User: The target is the YokE-like PH domain-containing protein from Kineococcus radiotolerans: MLSSDPTAARALLTGRMAQDGERVLAELTLSGGALGGAGALAVGPERLWLAQPQLLGGPSVASVALSEVGAGSCRPRPALLGGCRLVLKVSGRAVRFATPAAADEVARFLAALEDARR
My starting minibinder has 94 residues: QIDILDFLKSQVKVYRRENKKKVKELLKEVKKLLKEGKYEEAAKLAGKYIIKNYDLPPNVTKEDVDEAAENEEEAKELGKWLLEEFEDLFDLFN

Here is the predicted structure of the unmutated complex.
């Protein structure tokens, strides 16, 4: 069981990005929750990448062109849970992720995403 | 590559298929308890679900969850957080 350990998902993410020639410009660890286990988001030069365990299966990798990614924001989660809730616009829809990262780390990730989107 | 939105939508579909009735009743009860000002009771329901389904920080114990439920402000925040979590989740599906 790797739901609380993002290591396998992060390794898969790094491998798939390398296969596509996409170097990692920024990375954010994701916390596990209702929809699956711990994983990561990563910004590449042309794509935003996600790796996360599936509810029915092991970790999988998804991505989307940066042209489809819009504004992001974060909010602290309750102290008991820690970290932040990250909200991104993806293809016109708000999508939400949880991260153990502090707000300033999330802000740096979002800044890197904005820089890559230009 | 799988598109991020398609990936997330498929996970929501699986989750709803497996959990729809139970989650709907949980959210309805948490919402009712919050409206009635019964924050400890709402937080206990939310906490039970969170312990079962979410990663907690390594230094957080079951006793910390129980203590949070007994603190009025923390209990209210926990109950509200759970409602927001699922409202946002189902927005993605639509």
């Amino acid at each position: 069981m790797l739901s609380s350990d993002p290591t396998a998902a992060r390794a898969l993410l790094t491998g798939r990005m390398a296969q596509d020639g996409e170097r990692v410009l920024a990375e954010l660890t994701l916390s596990g929750g209702a929809l699956g286990g711990a994983g990561a988001l990563a910004v590449g030069p042309e794509r935003l990448w996600l790796a996360q365990p599936q509810l029915l299966g092991g970790p999988s990798v998804a991505s989307v062109a940066l042209s489809e990614v819009g504004a992001g924001s974060c909010r602290p989660r309750p102290a008991l849970l820690g970290g932040c809730r990250l909200v991104l616009k993806v293809s016109g829809r708000a999508v939400r992720f949880a991260t153990p990262a502090a707000a300033d780390e999330v802000a740096r990730f979002l800044a890197a995403l904005e820089d890559a989107r230009r | 590559q799988i598109d991020i939105l398609d990936f997330l939508k498929s996970q929501v579909k699986v989750y709803r298929r497996e959990n729809k009735k139970k989650v709907k009743e949980l959210l309805k009860e948490v919402k009712k308890l919050l409206k009635e000002g019964k924050y400890e009771e709402a937080a206990k329901l939310a906490g039970k679900y969170i312990i079962k389904n979410y990663d907690l920080p390594p230094n957080v114990t079951k006793e910390d969850v129980d203590e949070a439920a007994e603190n009025e402000e923390e209990a209210k925040e926990l109950g509200k957080w759970l409602l927001e979590e699922f409202e946002d989740l189902f927005d993605l599906f639509n």
Where does it sit?

Reply: The binder's first helix lies against the target's strands around Leu50, Ala62 and Val95, and reaches Leu35 and Leu55. Its middle section meets target loops at Gly32–Ala34 and Leu80–Leu81, while its fourth helix faces target Arg85 and Arg96. All structures and outcomes here are computed, not measured.

User: Which way would Gln11Glu/Glu18Arg/Glu84Asp/Asp88Gly move binding?

Reply: Upward, by prediction. In helix 1, Glu11 shifts its hydrogen bond from the backbone of target Leu35 to that of Leu55, and Arg18 gains packing against target Leu56. In helix 4, Asp84 keeps the salt bridge to target Arg85 and trades Arg75 for Arg96, perhaps compensating for the bridges Gly88 gives up. No single substitution can be credited, but together they become the parent sequence.

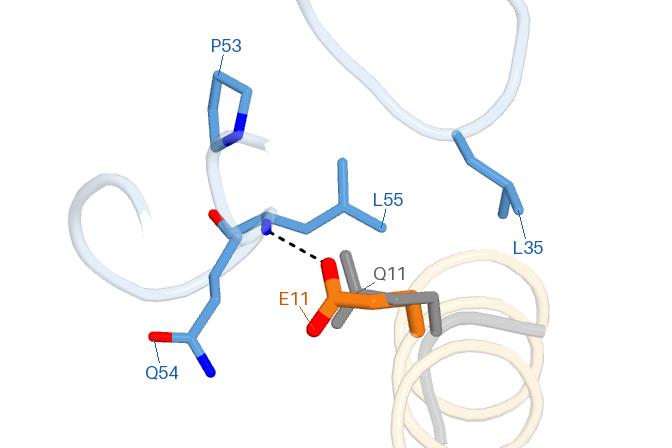
Gln11Glu near target Leu35, Gln54 and Leu55, with the old side chain gray, the new orange and target residues blue. Each close-up shows one of several predicted models, with close polar atoms joined by dashes; a bond that most other predictions lack is treated as absent in the text.

User: How would a mutant carrying Glu11Gly/Tyr54Met/Asp84Asn/Leu89Pro fare against that parent?

Reply: Likely far worse, with no reliable pose predicted. The substitutions remove side chains that meet target Gln54, Ala34 and Leu35, and neutralize the acid facing the arginines. Glycine and proline may also destabilize helices 1 and 4.

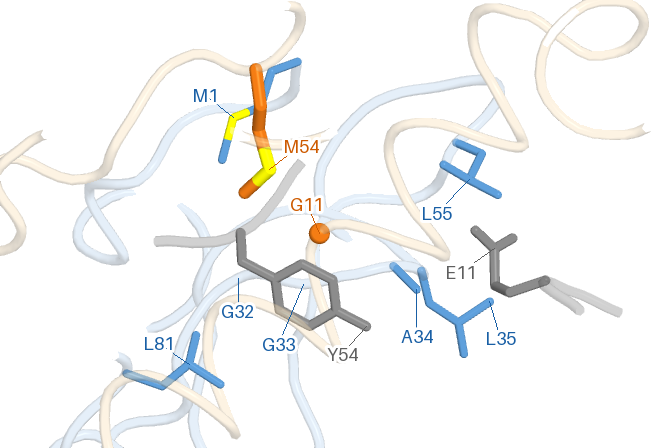
Glu11Gly/Tyr54Met overlaid on the parent pose, near target Ala34, Leu35 and Leu55.

User: True or false: Leu5Phe/Glu11Ala/Tyr15Phe/Leu89Thr would outperform the parent.

Reply: False, it is predicted to do far worse. In the parent, Leu5 rests against target Arg93, Glu11 bonds to target Leu55, and Tyr15 and Leu89 cover target Leu35. The mutant's placement is too uncertain to show which change matters.

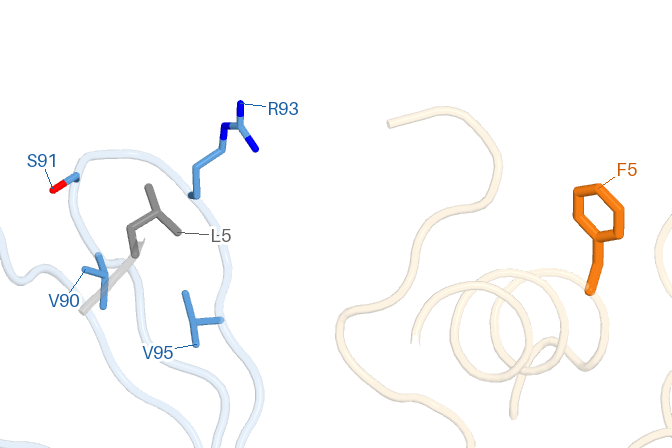
Leu5Phe overlaid on the parent pose, near target Arg93 and Val95.

User: Does Ile2Pro/Tyr15Phe improve binding?

Reply: Yes, predicted binding improves. Phe15 retains target Ala34, Leu35 and Leu55, a nonpolar patch with little apparent need for a hydroxyl. Pro2 loses packing on target Ala62 but keeps the backbone hydrogen bond to Ser63, while binder Gln1 picks up target Val61 and Ala62. Both substitutions join the parent sequence.

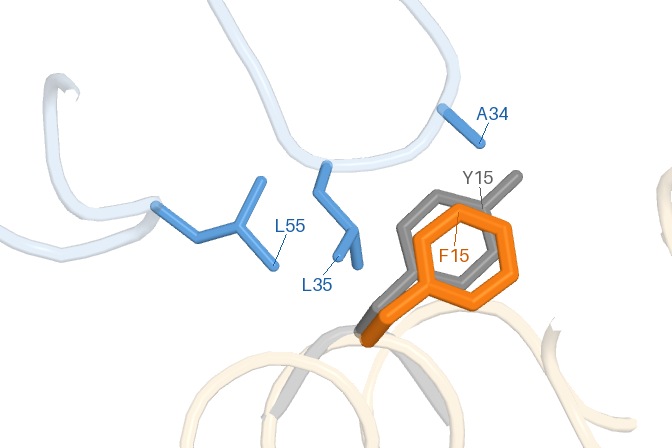
Tyr15Phe beside target Ala34, Leu35 and Leu55.

User: In what direction would Ile51Leu/Leu78Ala shift binding?

Reply: Sharply downward, in the model. Ile51 in helix 2 only grazes target Met1, and leucine makes no lasting contact. In helix 4, alanine loses the hold Leu78 has on target Leu80, plausibly the greater cost, though either change could disturb the binder's core.

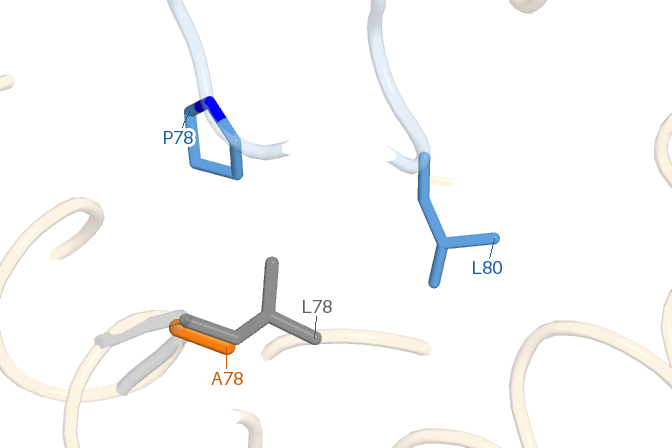
Leu78Ala near target Pro78 and Leu80.

User: How would the binder fare with Leu56Met/Trp81Tyr?

Reply: Likely on par with the parent, which stays. Loop residue Met56 keeps target Leu81 but loses a hydrogen bond to Ser3. Tyr81 preserves tryptophan's aromatic packing on target Pro78 and Leu81 and adds Arg77 and Arg85. Gains may offset losses, which include binder Pro57's contact with target Leu81.

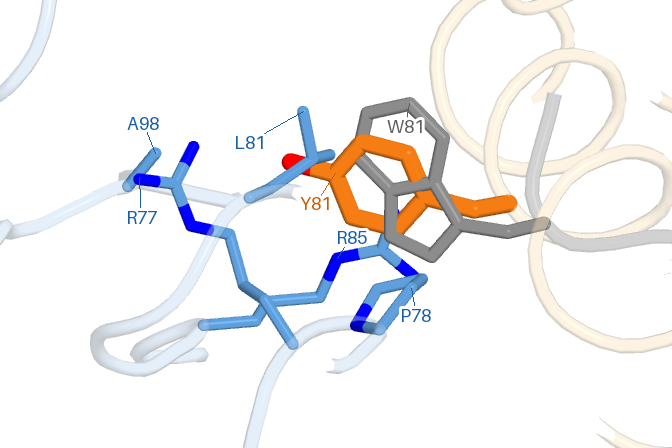
Trp81Tyr among target Arg77, Pro78, Leu81 and Arg85.

User: True or false: Glu11Asp/Asn94Trp would beat the parent.

Reply: False, the predictions roughly tie, so the parent stays. The shorter acid still touches target Leu35 and Gln54 and bonds to the Leu55 backbone. Terminal Asn94 only brushes target Arg93, and tryptophan finds no steady partner.

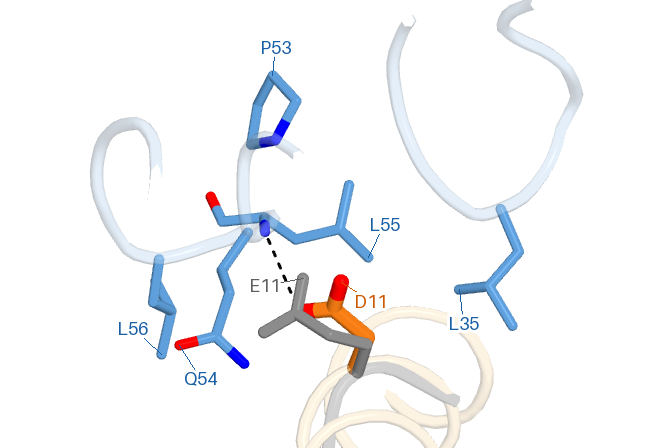
Glu11Asp near target Leu35, Gln54 and Leu55.

User: Is binding improved by Phe7Met/Lys52Phe/Tyr54Trp/Asp84Ser?

Reply: No, predicted binding declines steeply. Met7 in helix 1 trades target Gln54 for Ser60, and Trp54 leaves target Gly33 and Ala34 for Met1. Ser84 replaces salt bridges to target Arg85 and Arg96 with hydrogen bonds, which are probably weaker. Position 52 makes no steady contact either way.

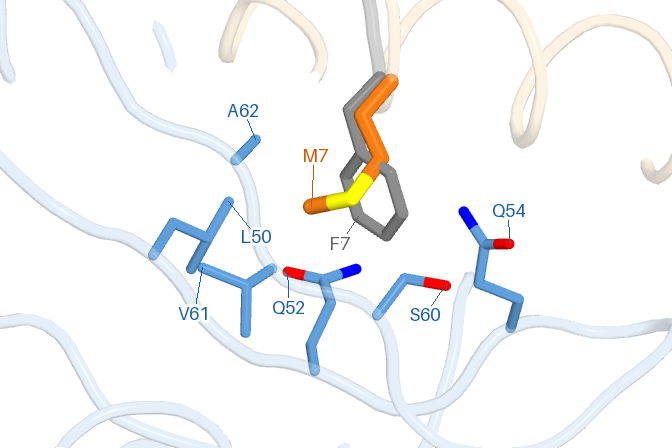
Phe7Met near target Leu50, Gln54, Ser60 and Ala62.

User: Where would Tyr54Phe/Leu78Thr/Glu85Tyr/Leu89Met take binding?

Reply: Far downward, by prediction, and no dependable pose emerges. Thr78 puts a small polar group where leucine meets target Leu80, and Tyr85 removes an acid paired with target Arg85. Either could hurt, as could the milder changes facing target Ala34 and Leu35.

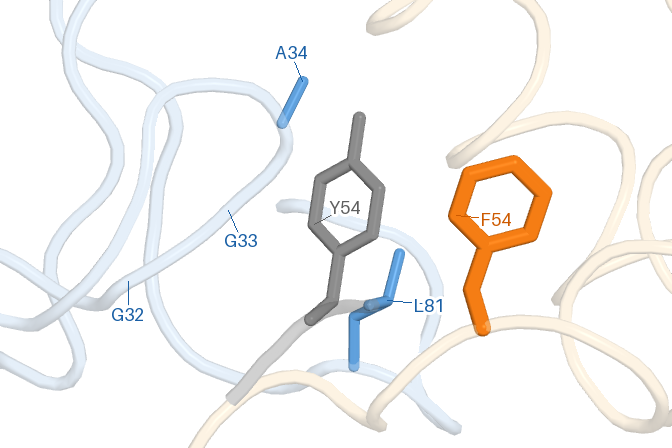
Tyr54Phe overlaid on the parent pose, near target Gly33 and Ala34.

User: How would Gln1Ala/Glu11Leu/Asp55Asn/Val65Ile compare with the parent?

Reply: Likely far worse. Ala1 loses its hydrogen bond to target Ser63, and Leu11 cannot make the one to target Leu55. Asn55 exchanges a loop network with target Ser4 and Gly32 for a bond to the Leu2 backbone. Ile65 in helix 3 scarcely reaches target Leu80. Lost polar anchoring may explain the drop.

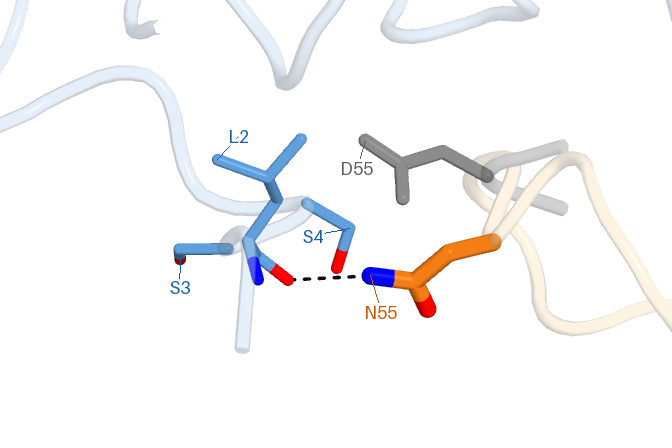
Asp55Asn near target Leu2, Ser3 and Ser4, with the old binder overlaid on the new pose.

User: True or false: Ile4Leu/Leu56Ile/Pro57Tyr/Asn94Ser would outdo the parent.

Reply: False, it is expected to underperform. Leu4 keeps most of isoleucine's strand contacts, missing only target Ala62, and Ser94 remains peripheral. Ile56 moves from target Leu81 to Leu2, Gly32 and Gly33, while Tyr57 only skims Leu81. Binder Tyr54 also loses its packing, suggesting a rearranged loop.

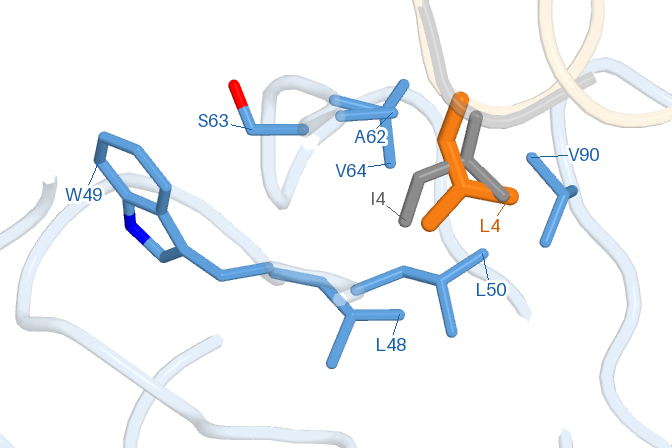
Ile4Leu among target Leu48, Leu50, Ala62 and Val64.

User: Does Pro2Leu/Leu92Val bind better?

Reply: No, modelled binding declines. Leu2 gains target Ala62, but binder Gln1 loses target Val61, Ala62 and its bond to Ser63. Near the other terminus, Val92 lacks leucine's backbone hydrogen bond to target Arg93. Either end could be responsible.

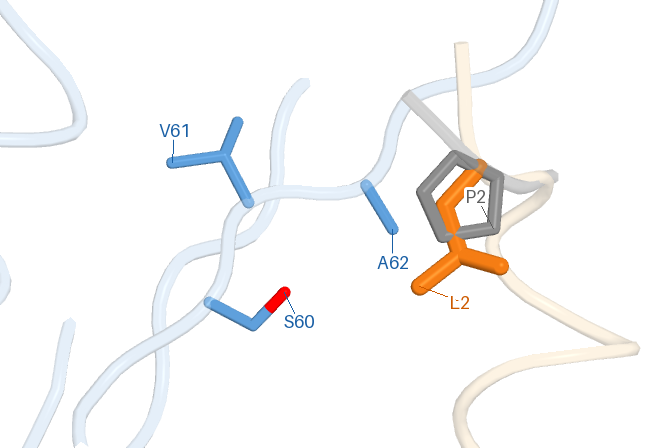
Pro2Leu near target Val61 and Ala62.

User: Which way would Phe15Met/Ile50Thr/Ile51Phe/Leu78Ile push binding?

Reply: Steeply downward, the model suggests. Met15 hardly reaches the patch the ring covers and loses target Leu35. Thr50 in helix 2 and Ile78 loosen from target Leu81 and Leu80, respectively, and Phe51 has no stable partner. Nonpolar character alone seems insufficient without the matching shape.

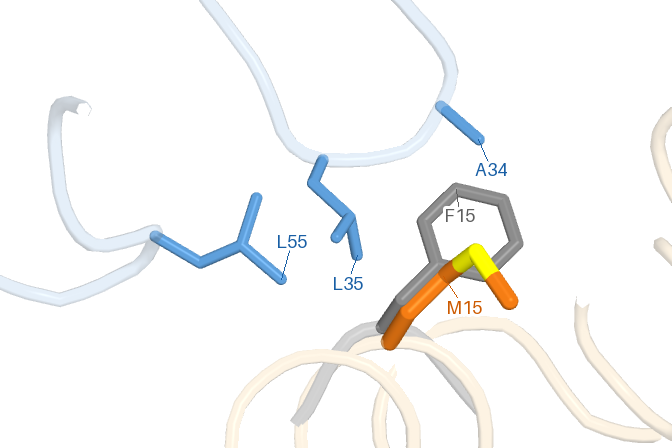
Phe15Met near target Ala34, Leu35 and Leu55.

User: How would Ile4Ala/Ile51Met/Glu85Gln/Leu92Lys fare?

Reply: Likely far worse, without a trustworthy pose. Alanine is probably too small to replace Ile4 against target Leu48, Leu50 and Val64. Gln85 removes a charge facing target Arg85, and Lys92 risks repulsion from target Arg93. Position 51 has little target contact to lose.

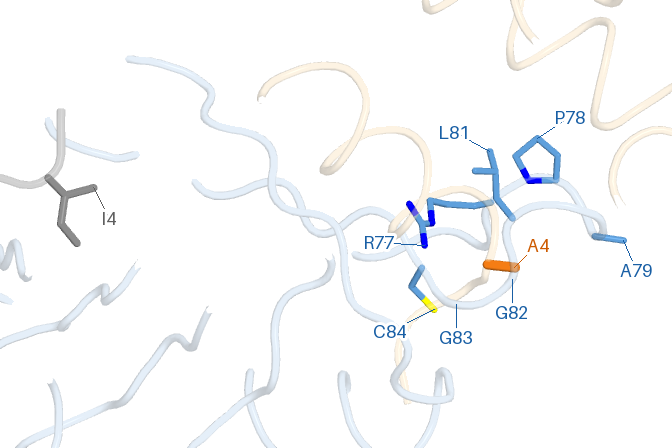
Ile4Ala overlaid on the parent pose, with target Arg77, Pro78 and Leu81 drawn.

User: True or false: Phe7Tyr/Phe15Leu/Glu77Ser/Asp84Glu would surpass the parent.

Reply: False, it is predicted to bind less well. Tyr7 keeps most ring contacts and bonds to the backbone of target Gln52. However, Leu15 retains only target Leu35, Ser77 in helix 4 slips from target Pro78, and Glu84 bridges to target Arg85 but not Arg96. These losses may outweigh the new bond.

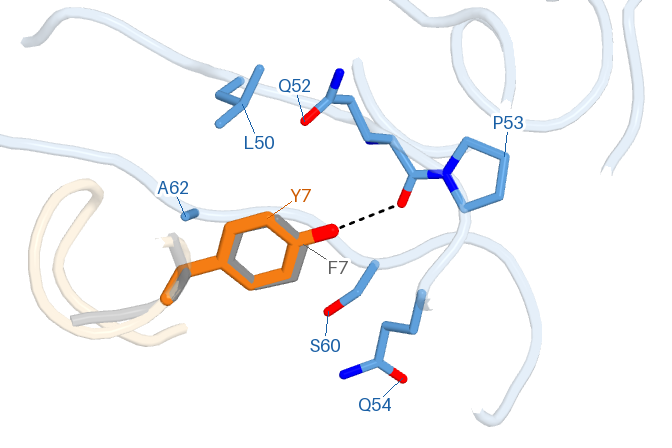
Phe7Tyr near target Leu50, Gln52, Gln54 and Ala62.

User: Is binding better with Phe7Ile/Asp84His?

Reply: No, it is predicted to fall sharply, with no credible pose. Isoleucine replaces the ring spanning target Leu50, Gln52, Gln54 and Ala62, and histidine removes the negative charge facing target Arg85 and Arg96. Both are plausible causes.

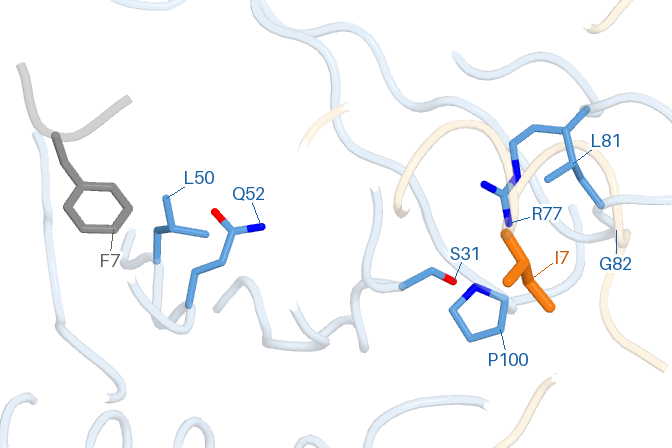
Phe7Ile overlaid on the parent pose, with target Leu50 and Gln52 drawn.

User: Which design is best overall?

Reply: The parent sequence carrying Ile2Pro/Gln11Glu/Tyr15Phe/Glu18Arg/Glu84Asp/Asp88Gly, which is predicted to bind better than the start and has a confidently modelled interface: QPDILDFLKSEVKVFRRRNKKKVKELLKEVKKLLKEGKYEEAAKLAGKYIIKNYDLPPNVTKEDVDEAAENEEEAKELGKWLLDEFEGLFDLFN

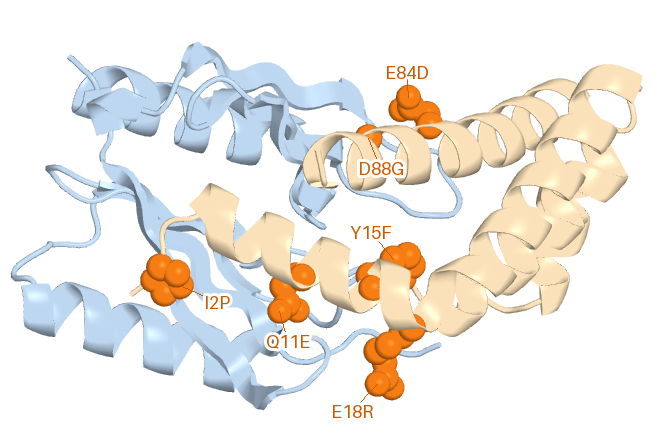
The final complex, with the target pale blue, the binder pale orange and the substituted side chains as orange spheres.

User: What does this target want from a binder?

Reply: The predictions favor a nonpolar face on helix 1: a large aliphatic side chain at binder position 4 for the target's strands, and aromatic rings at 7 and 15 for target Leu50 and Leu35, respectively. Binder Ile50, Leu78 and an aromatic at 81 cover the target's Pro78–Leu81 loop.

Around that packing, they favor an acid at binder position 11 for the target Leu55 backbone, Asp55 for target Ser4 and Gly32, and Asp84 and Glu85 for the target's arginines. Proline at binder position 2 accompanies closer contact between Gln1 and the target strand.

They argue against shrinking the hydrophobic anchors, neutralizing those acids or reshaping the binder's 54–57 loop. Since every mutant combines substitutions, each preference is an inference.